The target is the bacterial CRISPR-associated endoribonuclease Cas2.

Target sequence: MDNWDFLDEDFEKEIFEDNFTVIIIYDIISNKRRTQLSKLLSAFGFRIQKSAFECLLTREKYKLLIEKIDRYAKPEDLIRIYRLNQNVVTQIYGEKLENENEMYYFF

Starting nanobody, numbered sequentially along the chain: QVQLQESGGGLVQAGGSLRLSCAASGSSFESGLDTWYRQAPGKQREWVATMVDEDFLFYASSVEGRFTLSRDNAKNTVYLQMNSLKPEDTAVYYCNLLEKGVDYWGQGTQVTVSS

This is the structural model for those sequences.
Amino acid sequence: MDNWDFLDEDFEKEIFEDNFTVIIIYDIISNKRRTQLSKLLSAFGFRIQKSAFECLLTREKYKLLIEKIDRYAKPEDLIRIYRLNQNVVTQIYGEKLENENEMYYFF
Amino acid sequence: QVQLQESGGGLVQAGGSLRLSCAASGSSFESGLDTWYRQAPGKQREWVATMVDEDFLFYASSVEGRFTLSRDNAKNTVYLQMNSLKPEDTAVYYCNLLEKGVDYWGQGTQVTVSS
């Protein structure tokens, strides 16, 4: 039996979302090229690990990001892009997120 | 508050050149993605070119080889040098800064290329 019907329903559910979370992780050997990718990703979201970014994107911004990464990537690069739905569960260990310090100043 | 202001548009003969400028205040072009878009009457807005850094740039195939992006960080200004202009390049050109997922837009500048 084909699972084609399940794929169509999941795709349609994703179309109804206003925004979705995108995680980009990478391993780029060249320091210059790694910095270039980091700067590109910083326009879309924020760094969550040394070589990982989290972006909250519309479908339009996602398409834009993918098109730029497609033009950037070389065969030796390792780049993984995960598009997460709203059902994903996240647990975080370690240091505070970047924006928390700004909130402390306001209080 | 981030503000973008385009300038340099106008009327030019086919084969001519124009240089568009986009000056930013309230944020820095170095901190984000600098993009030009254009929109002709009755058409969808079209991506033209994006600068991530001075040696990390992207151009739409329709303008590659004819248009050149540059940036003056001291003036916080992005330039679009448009050479070998064609009537198909006629549009309102918009400057965009994408910073941490937020778009900032200029008001647009009209470019008209007569045949």
């Amino acid at each position: 039996m084909d699972n084609w019907d399940f794929l169509d329903e999941d795709f349609e559910k994703e179309i109804f979302e206003d925004n979705f979370t995108v995680i980009i992780i990478y391993d780029i050997i060249s320091n210059k090229r790694r910095t270039q990718l980091s700067k590109l990703l910083s326009a879309f979201g924020f760094r969550i690990q040394k070589s990982a970014f989290e972006c909250l994107l519309t479908r339009e911004k996602y398409k834009l990001l993918i098109e730029k990464i497609d033009r950037y990537a070389k065969p030796e690069d390792l780049i993984r892009i995960y598009r997460l739905n709203q059902n994903v569960v996240t647990q975080i260990y370690g240091e505070k997120l970047e924006n928390e310090n700004e909130m402390y100043y306001f209080f | 508050q981030v503000q973008l202001q385009e300038s340099g548009g106008g009327l030019v003969q086919a084969g001519g050149s124009l240089r568009l400028s986009c000056a930013a205040s309230g944020s820095s072009f170095e901190s984000g993605l600098d993009t030009w878009y254009r929109q002709a009457p009755g058409k969808q807005r079209e991506w033209v070119a994006t600068m991530v850094d001075e040696d990390f740039l992207f151009y739409a195939s329709s303008v590659e080889g004819r248009f050149t992006l540059s940036r003056d960080n001291a003036k916080n200004t992005v330039y679009l040098q448009m050479n070998s202009l064609k009537p198909e390049d006629t549009a309102v050109y918009y400057c965009n800064l994408l910073e941490k997922g937020v778009d900032y837009w200029g008001q647009g500048t009209q470019v008209t290329v007569s045949s």

Nothing here is measured: structures and outcomes alike are computed predictions.

Problem: What do E30→D, F58→Y and L98→G in the binder do to binding? E30's backbone hydrogen-bonds to target K39, F58 rests against target K68 and R71, and L98 against target A43, F44 and K61.

Solution: They weaken predicted binding, so the start remains the running best. D30 keeps its bond, but Y58 loses target K68 and G98 only grazes target A43. Stripping leucine from a nonpolar patch probably contributes.

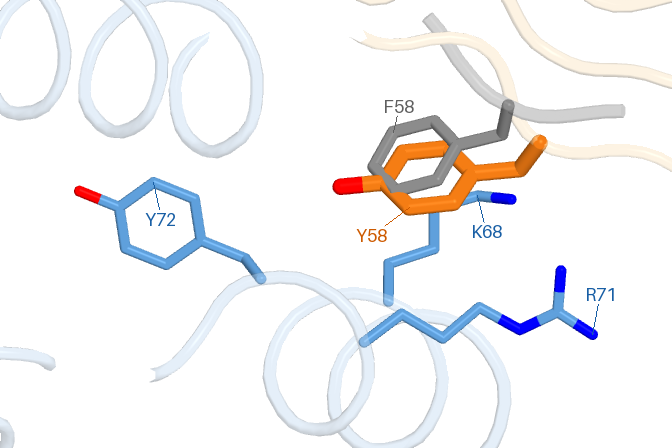
F58→Y beside target K68, R71 and Y72, with the old side chain gray, the new one orange and target residues blue. These views use one predicted model apiece and draw its polar contacts as dashes; the text follows the consensus of the predictions, so the two can differ.

Problem: Is binding lower or higher after D55→A, Y59→F and L98→R? D55 salt-bridges target K32 and hydrogen-bonds target Q36, Y59's backbone bonds to target R71, and L98 covers target A43, F44 and K61.

Solution: Lower, the prediction says. The binder docks differently: A55 and F59 make no lasting contact, and R98 brushes target Y105. Removing one charge pair and introducing arginine near a target lysine may disfavor the original placement.

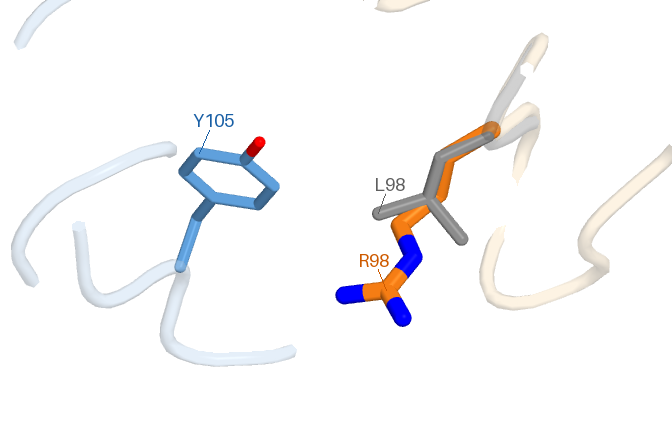
L98→R near target Y105, with the old binder overlaid on the new pose.

Problem: Were the binder to carry T50→I, F56→V and F58→M, how would it fare? T50 touches target K68, F56 meets target Q36, L40 and Y72, and F58 meets target K68 and R71.

Solution: Likely far worse than the running best. No reliable complex emerges, so the new contacts are unknown. Losing both rings may leave the target's helices poorly covered.

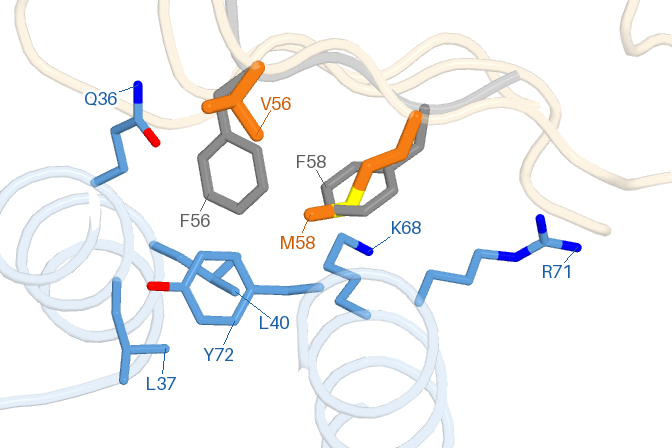
F58→M and F56→V among target Q36, L40, K68, R71 and Y72.

Problem: Is K100→R predicted to improve on the running best? K100 makes a backbone-to-backbone hydrogen bond with target A43.

Solution: No, they are roughly equal, and the mutation is set aside. R100 keeps that bond, leans on target F46 and F106 and salt-bridges target E102, while binder W47 loses target K68. Extra contacts need not make a better design.

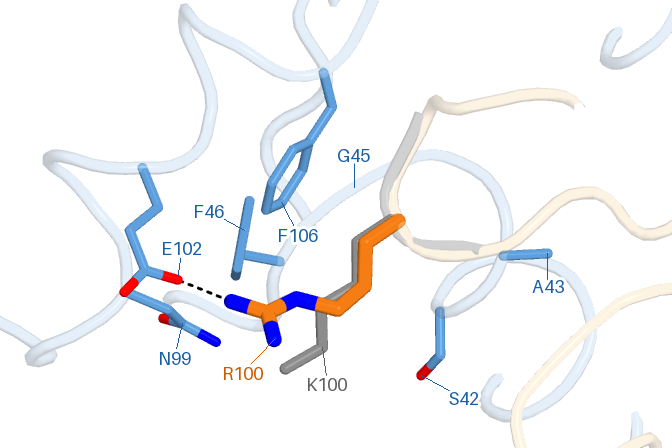
K100→R with target A43, F46, E102 and F106.

Problem: Do V52→R, D53→G and F56→V push affinity up or down? V52 sits against target K39 and L40, D53 salt-bridges that lysine, and F56 touches target Q36, L40 and Y72.

Solution: Sharply down, as modelled. The binder has no dependable placement. Plausibly, adding a bulky positive residue beside target K39 while deleting its acidic partner is costly.

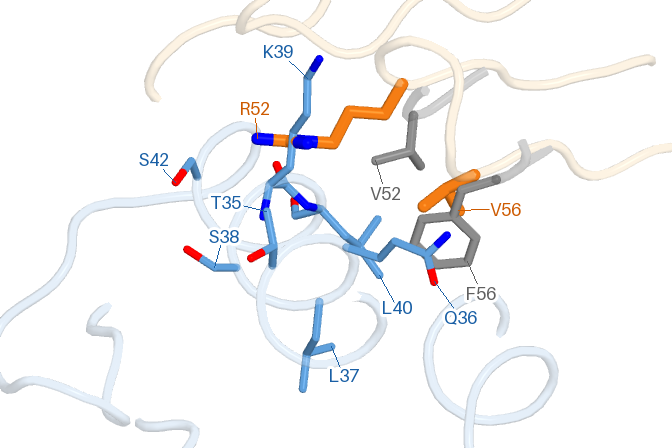
V52→R and F56→V overlaid on the earlier pose, near target Q36, K39 and L40.

Problem: What do F56→Q, F58→D and L98→T do to binding? The phenylalanines together cover target Q36, L40, K68, R71 and Y72, and L98 covers target A43, F44 and K61.

Solution: They greatly weaken predicted binding, leaving the docking uncertain. Aspartate might seem a match for the basic target residues, but lysine and arginine also have long hydrocarbon stems, which may favor a ring here.

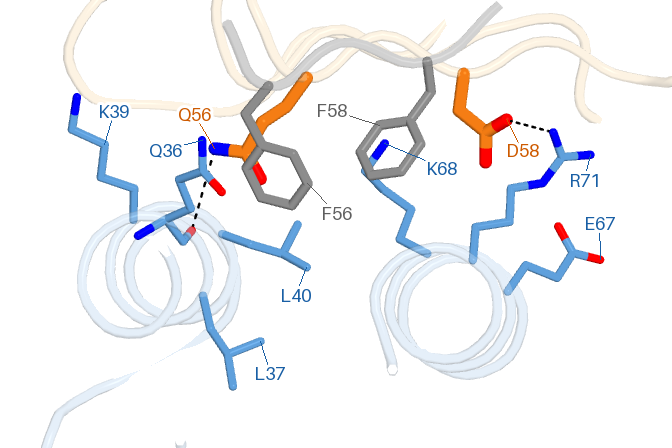
F56→Q and F58→D beside target Q36, L40, K68 and R71.

Problem: Is binding lower or higher after V52→S, L98→K and E99→S? V52 contacts target K39 and L40, L98 contacts target A43, F44 and K61, and E99 skims that alanine.

Solution: Much lower in the prediction, with no trustworthy arrangement to inspect. Nonpolar packing is probably lost, and K98 may repel target K61.

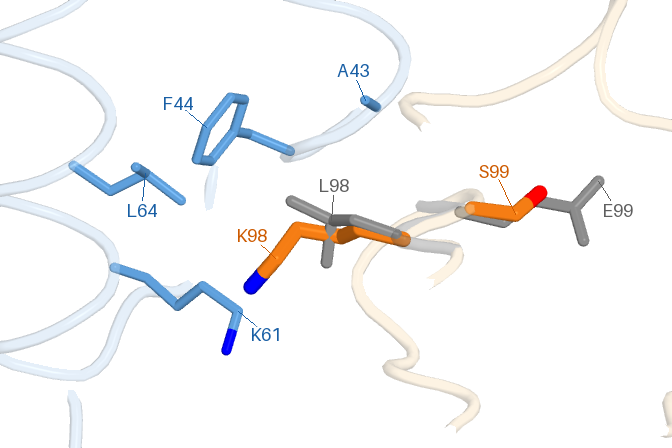
L98→K and E99→S overlaid on the earlier pose, near target A43, F44 and K61.

Problem: How would the binder fare with S28→N, F56→L and K100→R? S28 in CDR1 has no regular partner, F56 touches target Q36, L40 and Y72, and K100's backbone bonds to target A43.

Solution: Likely better, and all three mutations enter the running best. N28 stays free, L56 retains target Q36 and Y72, and R100 keeps the backbone bond. Binder D53 trades its bridge to target K39 for a bond to target Q36, which binder D55 gives up. D55 now presses against target K32, and binder F58 reaches target Y72. Since K100→R alone changes little, this resettling of CDR2 may explain the gain, though no mutation can claim it alone.

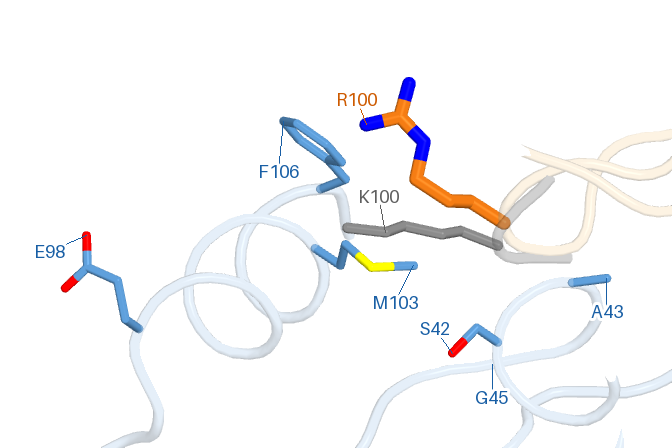
K100→R near target S42, A43 and G45.

Problem: Are D53→G, L56→Q and D103→W predicted to be an improvement? D53 hydrogen-bonds target Q36, L56 touches target Q36 and Y72, and D103 in CDR3 salt-bridges target K61.

Solution: No, a large step backward. No convincing complex forms, perhaps because CDR2 and CDR3 lose polar anchors together.

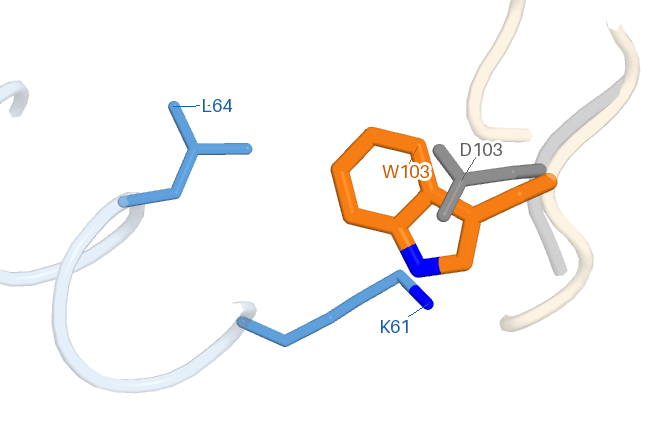
D103→W overlaid on the earlier pose, beside target K61 and L64.

Problem: Do V52→A, L98→I and D103→L push affinity up or down? V52 meets target K39 and L40, L98 meets target A43, F44 and K61, and D103 pairs with K61's charge.

Solution: Far down, by prediction, and the binder's position is unresolved. The new side chains are all nonpolar, but that presumably cannot make up for altered shapes and a missing salt bridge.

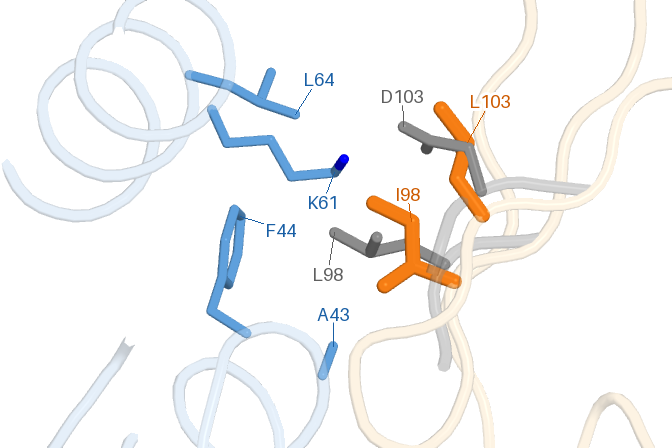
L98→I and D103→L overlaid on the earlier pose, near target A43, F44, K61 and L64.

Problem: What do D55→N, L98→P and D103→A do to binding? The aspartates salt-bridge target K32 and K61 respectively, while L98 lies against target A43, F44 and K61.

Solution: They severely weaken computed binding, and no clear docking remains. Neutralizing both acids likely reduces attraction to this lysine-rich surface, and proline may distort CDR3.

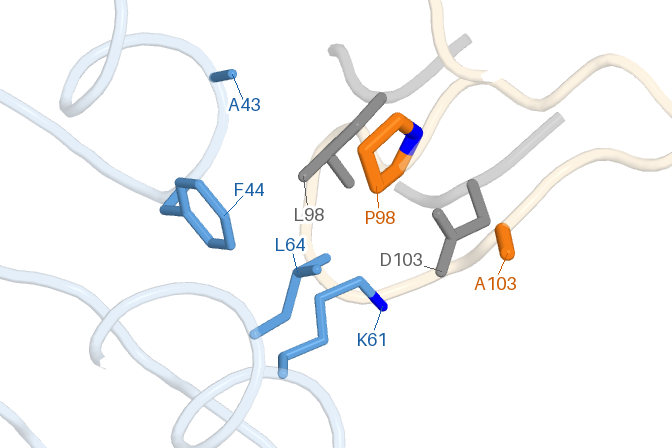
L98→P and D103→A overlaid on the earlier pose, near target A43, F44 and K61.

Problem: Is binding lower or higher after F58→W? In the running best, this CDR2 ring rests on target R71 and Y72.

Solution: Much higher, as predicted, and W58 is carried forward. It spans target K68, R71 and Y72. Binder R100 adds a backbone bond to target S42, while binder L33 loses target A43. This mutation earns the credit alone, probably because the broad indole covers more of the lysine, arginine and tyrosine side chains.

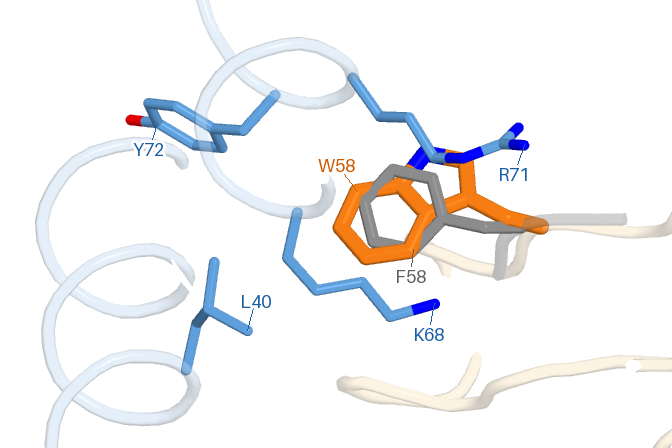
F58→W among target L40, K68, R71 and Y72.

Problem: Were the binder to carry D34→N, L57→M and E99→L, how would it fare? D34 and L57 make no persistent target contact, and E99 only grazes target A43.

Solution: Likely better, and this becomes the running best. N34 and M57 stay unengaged, and L99 brushes target S42 and A43. CDR1's backbone bonds shift: binder F29 gains target K39, and binder G32 gains target K39 and S42. Meanwhile binder E30 loses its bond to target K39, and binder T50 and V52 stop packing against target K68 and K39 respectively. The benefit seems indirect, since the new side chains' contacts do not explain it.

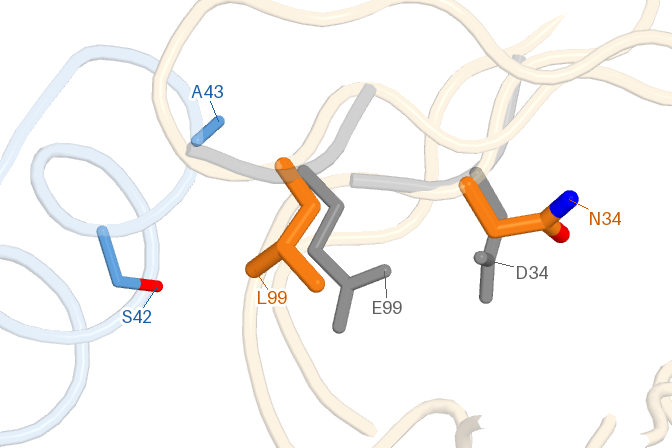
E99→L and D34→N with target S42 and A43.

Problem: Are D55→L, L98→I and D103→S predicted to improve on the running best? D55 and D103 pair with target K32 and K61 respectively, and L98 touches target A43, F44 and K61.

Solution: No, a big step backward. I98 keeps those contacts and adds target L64, and S103 hydrogen-bonds target K61, but L55 only skims target K32 and Q36. Losing both salt bridges and the backbone bonds from binder F29 and G32 probably outweighs any added packing.

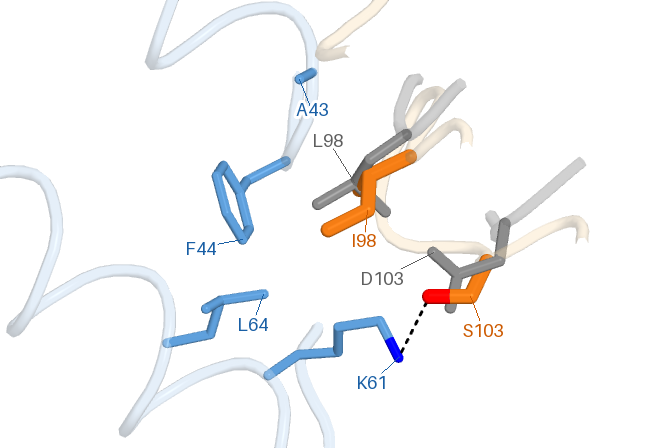
L98→I and D103→S beside target A43, F44, K61 and L64.

Problem: Does R100→D push affinity up or down? R100 bonds backbone to backbone with target S42 and A43 and leans on target F46.

Solution: Down, in the model. Of these contacts, D100 keeps only target A43. Binder F29 and G32 also lose their bonds, though binder T50 and V52 regain some packing. Short, acidic aspartate may support this loop arrangement less well than a long, basic side chain.

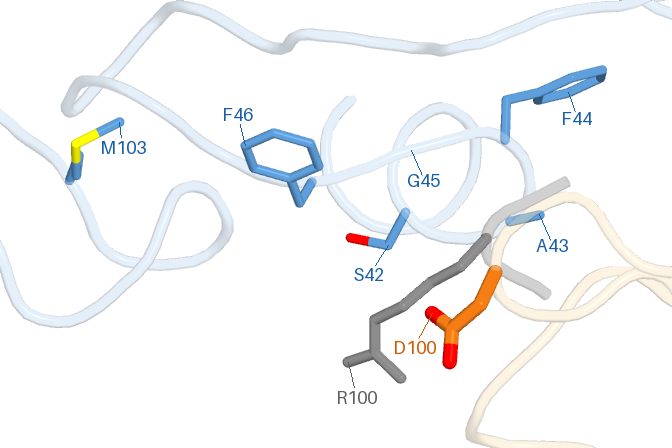
R100→D near target S42, A43 and F46.

Problem: What do E30→D, L98→F and R100→N do to binding? E30 grazes target K39, L98 covers target A43, F44 and K61, and R100 engages target S42, A43 and F46.

Solution: They weaken predicted binding. D30's backbone bonds to target K39 and F98 keeps leucine's partners, but N100 merely brushes target S42 and A43. Lost backbone bonds at binder positions 29, 32 and 100 are a likely cause.

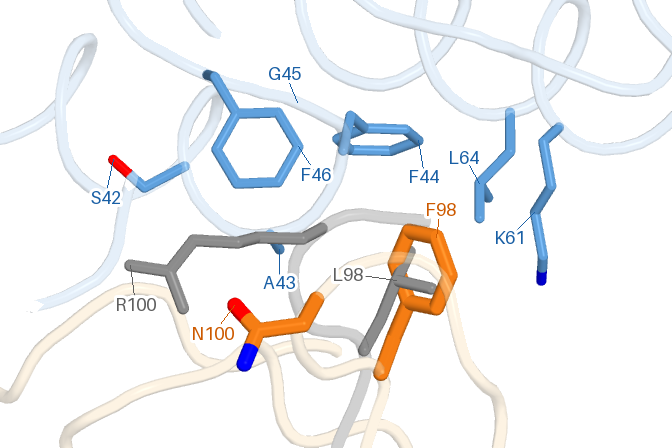
L98→F and R100→N with target S42, A43, F44, F46 and K61.

The best design overall carries S28→N, D34→N, F56→L, L57→M, F58→W, E99→L and K100→R, and is predicted to bind far better than the start.

Its sequence: QVQLQESGGGLVQAGGSLRLSCAASGSNFESGLNTWYRQAPGKQREWVATMVDEDLMWYASSVEGRFTLSRDNAKNTVYLQMNSLKPEDTAVYYCNLLLRGVDYWGQGTQVTVSS

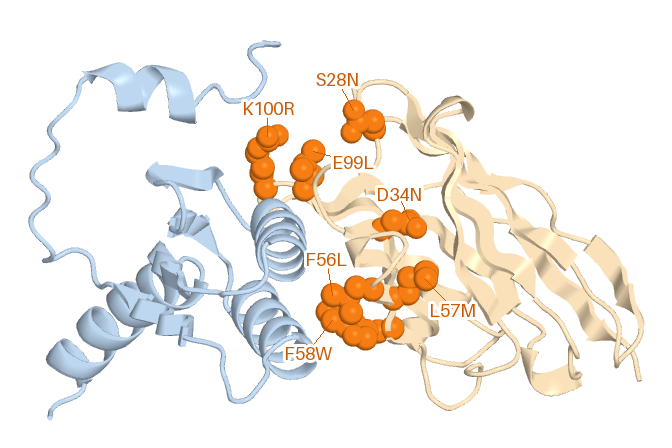
The whole final complex, with the target pale blue, the binder pale orange and side chains that differ from the start as orange spheres.

Against Cas2, the predictions favor nonpolar packing flanked by acids. The clearest preference is tryptophan at binder position 58, which ends up against target L40, K68, R71 and Y72. Binder V52 and L56 supply compact packing at target Q36, and binder L98 fits target A43, F44 and K61. Binder D55 and D103 pair with target K32 and K61, while binder D53 hydrogen-bonds target Q36. Backbone bonds from binder F29, G32, R100 and G101 hold target K39, S42 and A43, with arginine favored over aspartate at 100.

The predictions argue against neutralizing those acids, placing polar residues at 52, 56 or 98, or putting aspartate at 58. Even designs with nonpolar replacements for L98 fare worse. These warnings come from combined mutations, so each position's share of the loss remains uncertain.